# Minibinder mutations against a Methanomicrobiales zinc-binding protein

The target is a zinc-binding protein from Methanomicrobiales, possibly a single domain of it.

Target sequence: MHLDSDTALVTCSGISNTGKLTTKVSDALHRRCPGIIECSLAARSDPEKLRDVLAHAKRIVIIDGCSDCCGRKKLKEHGYDPDIHVIATECGIVKNGMEDPRFDEIELLTSVVREKLR

Starting binder sequence: QVYPVFASIDSFDATFTDENGKEYRIRIEDKLMTLEGRTVEIKEFAIVYEDDNQIEYVGMYETDNRQKHLELIYFKDTGKLKVWLEQ

The two are predicted to dock like this:
Amino acid sequence: MHLDSDTALVTCSGISNTGKLTTKVSDALHRRCPGIIECSLAARSDPEKLRDVLAHAKRIVIIDGCSDCCGRKKLKEHGYDPDIHVIATECGIVKNGMEDPRFDEIELLTSVVREKLR
Amino acid sequence: QVYPVFASIDSFDATFTDENGKEYRIRIEDKLMTLEGRTVEIKEFAIVYEDDNQIEYVGMYETDNRQKHLELIYFKDTGKLKVWLEQ
Repeated sequence: MHLDSDTALVTCSGISNTGKLTTKVSDALHRRCPGIIECSLAARSDPEKLRDVLAHAKRIVIIDGCSDCCGRKKLKEHGYDPDIHVIATECGIVKNGMEDPRFDEIELLTSVVREKLR
Repeated sequence: QVYPVFASIDSFDATFTDENGKEYRIRIEDKLMTLEGRTVEIKEFAIVYEDDNQIEYVGMYETDNRQKHLELIYFKDTGKLKVWLEQ
């Protein structure tokens, strides 16, 4: 049984390796789980668009790159809390500069988020 | 078990249909992938997800001196394969 649509995915999408990782994971989830995630965008997107997406979502998922939790903080500014919050560095991924995310990091984080969406 | 990527497949042979209905054959053997008559080297290839309905594979291939990702989703009920290749 897969979950219903109308899940909104918000990513920190920063420039660090773990920030870039959140973007890559969002892209992978859209390709592999198209019926589960209705809309995705970066937390730093246009505030009006972000608010509109959050207001219409049945479930809000945030992927943050690190414990700074930029994505979660941005949601809080709009008055929302995530239903699911994943932090890449808490999954064992090391924040390290602005390197491109590794293949194994993308797959690990994608797997973690997918399990939580079940 | 949060890190499941170690499964790998030495060979794979399947057909898939793209979004336009065109059929392709993808074959992977000895880390060589043949698609549309082109043969490239696969750097990694593993099963990353499986349930009663589908098997998902990921890997990397090299073209134009860049490593790019590939993703395959095999649907058990139809026998079809969805293919995504990073541009």

All structures and outcomes reported here are computed predictions, not experimental measurements.

## 1. Binder positions 44 and 71

The first candidate changes glutamate 44 to leucine and glutamate 71 to aspartate. Glu44 rests against target Phe103, and Glu71 forms salt bridges with target Arg31 and Arg32.

The pair is predicted to weaken binding, so the starting design remains the parent sequence. No reliable binding mode emerges. The shorter aspartate may reach the arginines poorly, although the leucine could also be responsible.

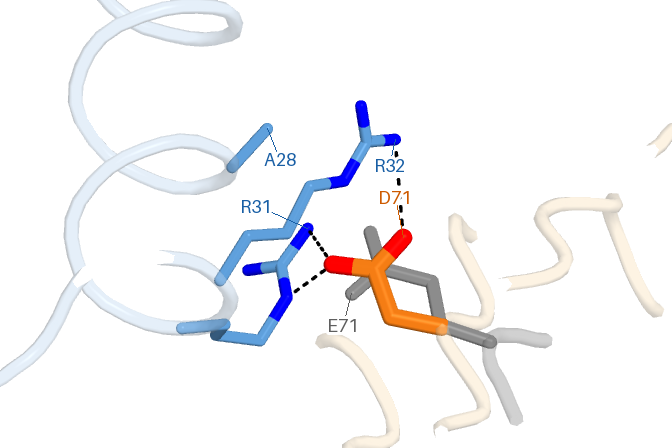
Glutamate 71 to aspartate near target Ala28, Arg31 and Arg32, with the old side chain gray, the new one orange and target residues blue. Here and below, any dashes link polar atoms that lie close in one sampled model; some don't hold up in repeat predictions, and the text doesn't count them.

## 2. Binder position 60

The only mutation is methionine 60 to alanine, at a strand position that touches target Phe103.

The calculation favors this candidate, which becomes the parent sequence. Ala60 still meets Phe103, while binder Tyr3 loses contact with target Asp104. A methyl group may provide enough nonpolar surface here while leaving more room for the aromatic ring.

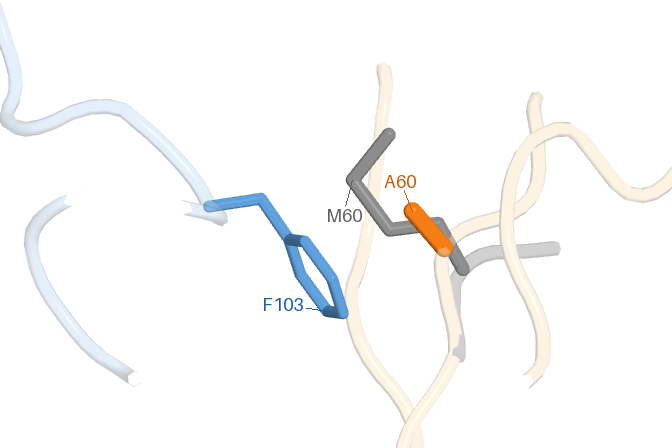
Methionine 60 to alanine beside target Phe103.

## 3. Binder positions 3 and 71

Tyrosine 3 to leucine is combined with glutamate 71 to aspartate. Tyr3, in a loop, touches target Leu108. Glu71 pairs with target Arg31 and Arg32 but also lies near the like-charged target Glu107.

Binding is predicted to weaken sharply, and both mutations are discarded. The model cannot place the binder with confidence. Asp71 recurs from candidate 1, suggesting that side-chain length matters there, though neither candidate isolates it.

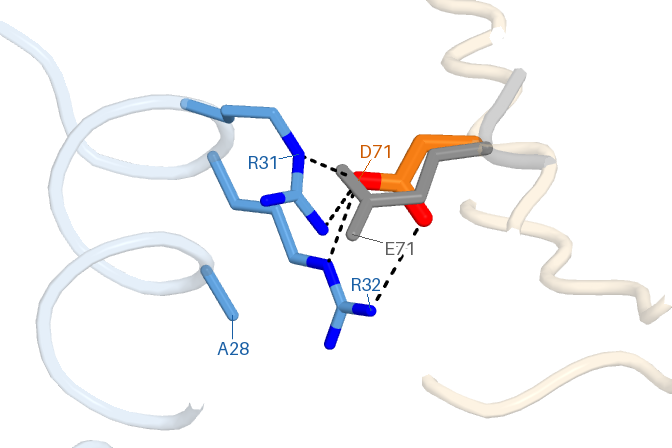
Glutamate 71 to aspartate near target Ala28, Arg31 and Arg32.

## 4. Binder positions 49 and 82

This candidate changes tyrosine 49 to glutamate and lysine 82 to tyrosine. Tyr49 lies against target Arg114, and Lys82 donates a hydrogen bond to the backbone of target Arg31.

The mutations are predicted to be harmless but bring no gain, so the parent sequence stands. Glu49 keeps the Arg114 contact and adds a salt bridge to target Arg118, but approaches the like-charged target Glu115. Tyr82 only grazes Arg31. These gains and losses may cancel.

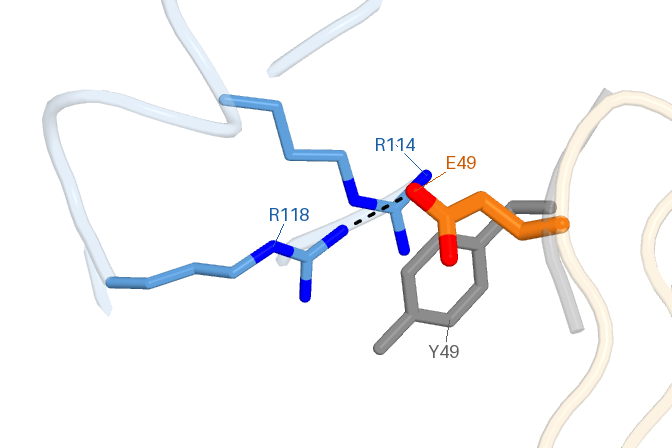
Tyrosine 49 to glutamate beside target Arg114 and Arg118.

## 5. Binder positions 49 and 84

Here the mutations are tyrosine 49 to arginine and tryptophan 84 to tyrosine. The original rings lie against target Arg114 and Arg31, respectively.

The calculation strongly disfavors the candidate, and it is dropped. Its placement on the target is uncertain. Arg49 would bring positive charge close to target Arg114 and Arg118, making repulsion a plausible cause, although the smaller ring at 84 may contribute.

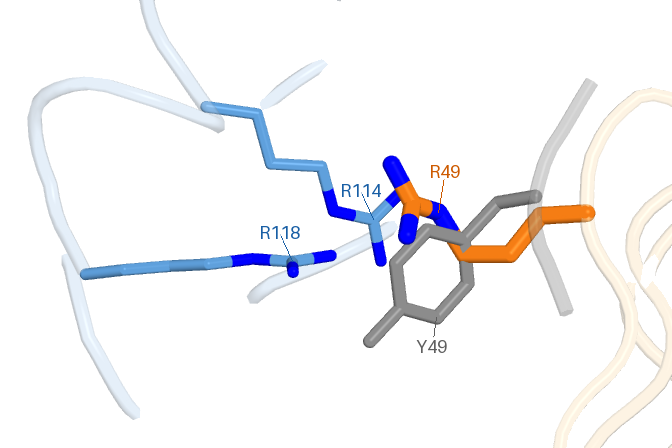
Tyrosine 49 to arginine, overlaid on the parent sequence's pose, near target Arg114 and Arg118.

## 6. Binder positions 6 and 67

Phenylalanine 6 to tyrosine accompanies glutamine 67 to glutamate. Phe6, in a loop, touches target Glu107, whereas Gln67 has no persistent target contact.

Together they are predicted to improve binding, and both enter the parent sequence. Tyr6 touches target Phe103 as well as Glu107, Glu67 brushes Phe103, and binder Glu71 no longer sits close to Glu107. Fuller coverage of Phe103 and reduced repulsion could explain the gain, which cannot be assigned to either mutation alone.

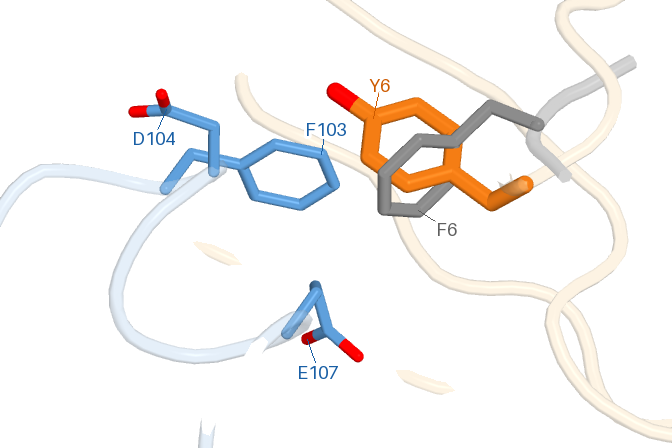
Phenylalanine 6 to tyrosine near target Phe103, Asp104 and Glu107.

## 7. Binder positions 47 and 69

The candidate carries isoleucine 47 to histidine and histidine 69 to methionine. Ile47 makes no steady contact with the target, while His69 sits against target Phe103.

This combination is predicted to impair binding severely and is not retained. Met69 still reaches Phe103, but binder Ala60 loses it, and His47 stays off the target. A flexible chain may support Phe103 less well than the flat histidine ring; alternatively, polar His47 may disturb the binder's own sheet.

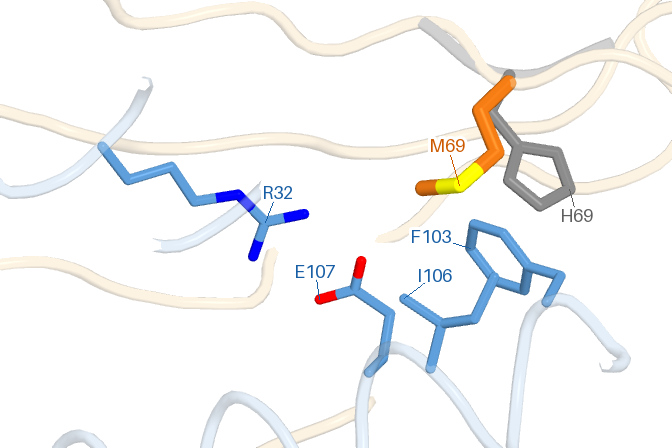
Histidine 69 to methionine near target Arg32, Phe103, Ile106 and Glu107.

## 8. Binder positions 56 and 66

Both mutations preserve charge: glutamate 56 to aspartate and arginine 66 to lysine. Glu56 forms a salt bridge with target Arg114, and Arg66 has no lasting target contact.

The candidate is predicted to strengthen binding and becomes the parent sequence. Asp56 keeps the salt bridge, while Lys66 remains unengaged. Elsewhere, binder Val48 gains contact with target Glu107, and binder Gln54 forms a hydrogen bond to the backbone of target Arg32. The shorter acid may let the sheet settle closer, though its effect is not separated from that of Lys66.

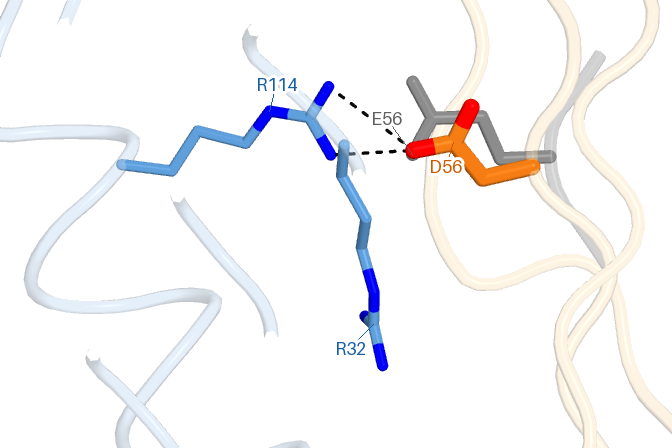
Glutamate 56 to aspartate near target Arg32 and Arg114.

## 9. Binder positions 49 and 84

Tyrosine 49 to phenylalanine is paired with tryptophan 84 to phenylalanine. Tyr49 contacts target Arg114, and Trp84 contacts target Arg31.

Predicted binding is essentially unchanged, and the parent sequence is kept. Each phenylalanine maintains the original contact, and binder Ile73 comes against target Arg32. A plain aromatic ring appears sufficient beside these arginines, without the tyrosine hydroxyl or the larger indole.

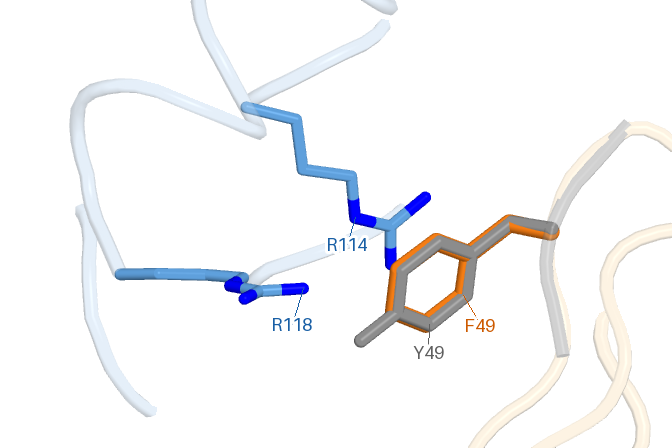
Tyrosine 49 to phenylalanine beside target Arg114 and Arg118.

## 10. Binder positions 44 and 84

This candidate changes glutamate 44 to asparagine and tryptophan 84 to tyrosine. The original residues touch target Phe103 and Arg31, respectively.

The calculation shows no clear preference, so neither mutation is adopted. Both contacts survive. Binder Lys66 gains a salt bridge to target Asp100, and binder Glu67 meets Phe103 and hydrogen-bonds to its backbone. Meanwhile, binder Tyr6 loses Phe103 and binder Val48 loses target Glu107. Tyr84 can evidently be tolerated, which points toward Arg49 as the problem in candidate 5.

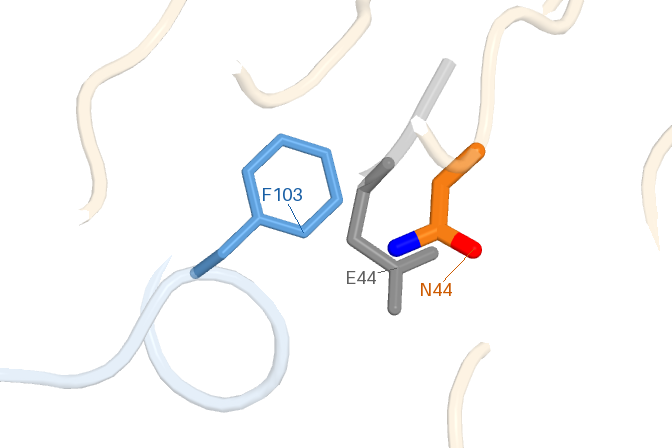
Glutamate 44 to asparagine beside target Phe103.

## 11. Binder positions 69 and 84

Histidine 69 to leucine is tested with tryptophan 84 to tyrosine. His69 rests against target Phe103, and Trp84 against target Arg31.

The pair is predicted to be very harmful and is discarded. No dependable complex is obtained. Because Tyr84 is tolerated in candidate 10, Leu69 is the likelier cause. As in candidate 7, a nonaromatic hydrophobic side chain seems a poor substitute for histidine.

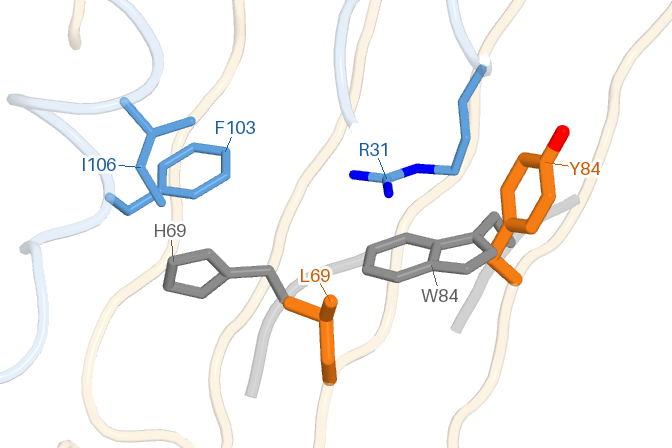
Tryptophan 84 to tyrosine and histidine 69 to leucine near target Arg31, Phe103 and Ile106.

## 12. Binder positions 44 and 71

The mutations are glutamate 44 to serine and glutamate 71 to isoleucine. Glu44 touches target Phe103, while Glu71 lies along target Arg32 and forms salt bridges with it and Arg31.

A large loss of binding is predicted, leaving the parent sequence in place. The binder finds no well-defined position. Isoleucine cannot balance the arginines' charge, which is a likely explanation, although serine may also offer Phe103 too little surface.

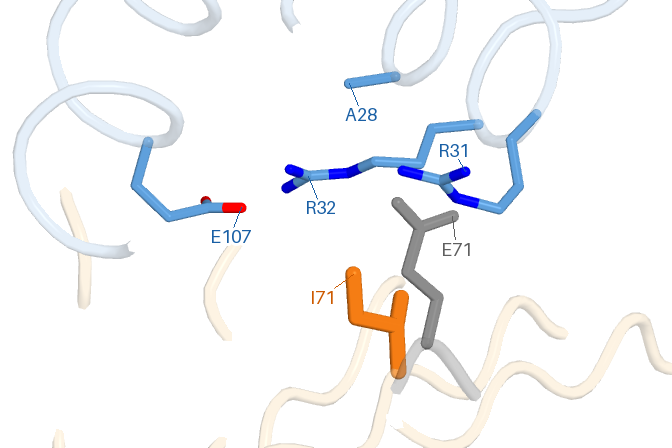
Glutamate 71 to isoleucine near target Ala28, Arg31, Arg32 and Glu107.

## 13. Binder positions 2 and 59

Valine 2 to tryptophan is combined with glycine 59 to glutamine. Val2, in a loop, has no regular target contact, and Gly59 only skims target Phe103.

The candidate is heavily disfavored by the calculation and is set aside. Without a trustworthy model of the complex, contacts cannot explain the result. Both mutations add bulk, and glutamine might crowd the strand beside Phe103.

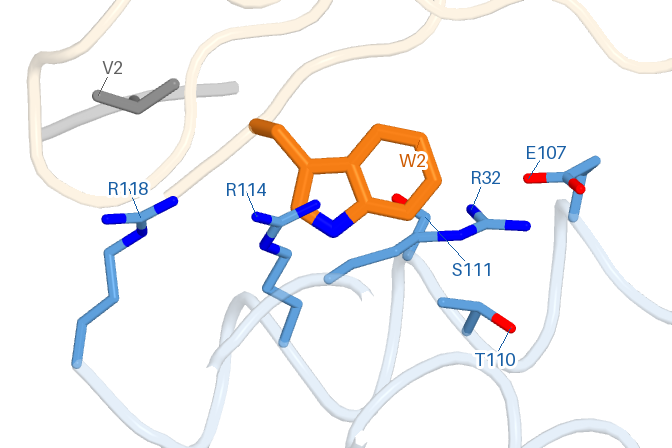
Valine 2 to tryptophan, overlaid on the parent sequence's pose, near target Arg32, Glu107, Thr110, Ser111, Arg114 and Arg118.

## 14. Binder positions 16 and 58

This candidate changes phenylalanine 16 to tyrosine and valine 58 to alanine. Phe16 does not consistently touch the target, whereas Val58 contacts target Phe103 and Glu107.

The mutations are predicted to be helpful, and both join the parent sequence. Ala58 retains only Phe103, and Tyr16 makes no steady contact. Binder Tyr6 gains contact with Glu107, binder Glu67 hydrogen-bonds to the Phe103 backbone, and binder His69 reaches target Ile106. As at position 60, a smaller side chain may allow a closer fit, though Tyr16 could help indirectly.

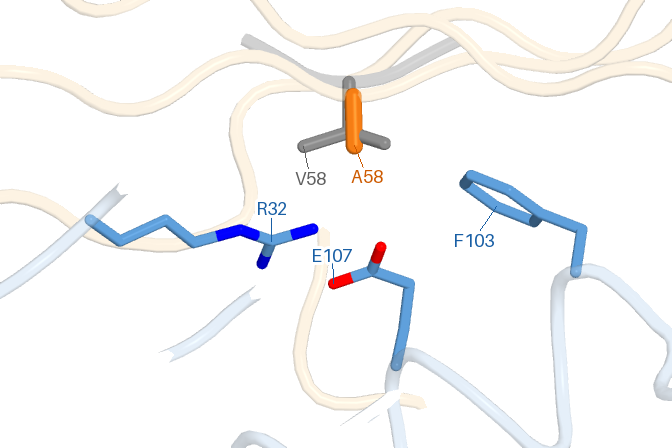
Valine 58 to alanine near target Arg32, Phe103 and Glu107.

## 15. Binder positions 44 and 48

Glutamate 44 to aspartate accompanies valine 48 to alanine. Glu44 lies against target Phe103, and Val48 against target Glu107.

The changes are predicted to impair binding and are not carried forward. Asp44 still touches Phe103, but Ala48 makes only marginal contact with target Arg32 and Glu107. Binder His69 loses target Ile106, although binder Ala58 gains Glu107 and binder Phe75 gains target Pro34. Trimming position 48 may remove useful packing, but Asp44 could share responsibility.

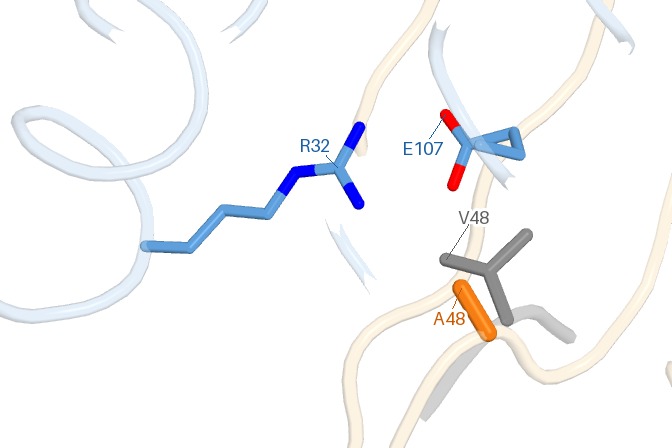
Valine 48 to alanine near target Arg32 and Glu107.

## 16. Binder positions 44 and 59

The candidate combines glutamate 44 to isoleucine with glycine 59 to alanine. Glu44 contacts target Phe103, which Gly59 touches only lightly.

Predicted binding is far weaker, and the parent sequence is retained. The binder's placement is again unreliable. Together with candidate 13, this suggests that position 59 has little room for a side chain. Hydrophobic Ile44 is also suspect, given the result with leucine in candidate 1.

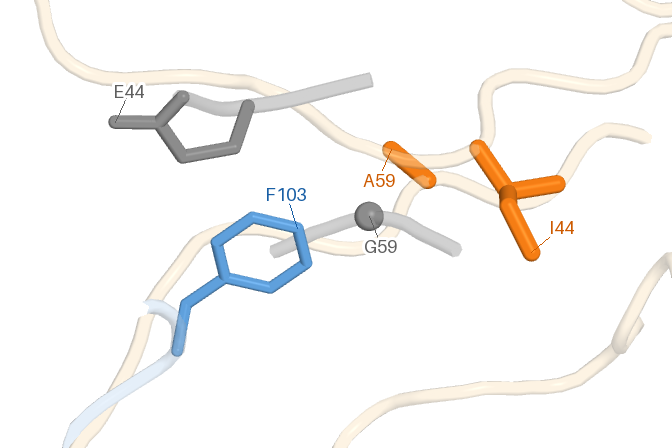
Glutamate 44 to isoleucine and glycine 59 to alanine, overlaid on the parent sequence's pose, beside target Phe103.

## Final design and target preferences

The best design is candidate 14, which also carries the mutations from candidates 2, 6 and 8. The calculation strongly favors it over the starting binder and models its interface with confidence.

Final binder sequence: QVYPVYASIDSFDATYTDENGKEYRIRIEDKLMTLEGRTVEIKEFAIVYEDDNQIDYAGAYETDNKEKHLELIYFKDTGKLKVWLEQ

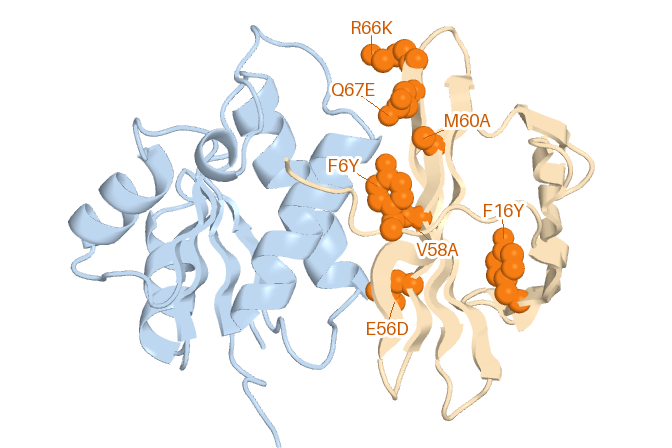
The final complex, with the target pale blue, the binder pale orange and side chains that differ from the start shown as orange spheres.

Around target Phe103, the predictions favor small binder residues, Ala58 and Ala60, accompanied by Tyr6, Glu44, Glu67 and His69. Only the alanine at 60 is tested alone. Asparagine is tolerated at 44, and valine appears preferable to alanine at 48, against target Glu107.

At the target's basic residues, the predictions favor acidic and aromatic partners. Binder Glu71 pairs with Arg31 and Arg32, Asp56 with Arg114, and Glu86 with Lys24. Position 84 accepts tryptophan, phenylalanine or tyrosine against Arg31, and position 49 accepts tyrosine, phenylalanine or glutamate against Arg114. Binder Ile73 covers Arg32, while Gln54 and Lys82 hydrogen-bond to the target backbone.

Although the evidence comes from paired mutations, the predictions argue against shortening or neutralizing binder Glu71, replacing His69 with an aliphatic residue, enlarging Gly59, placing a branched hydrophobic residue at 44, or introducing positive charge at 49.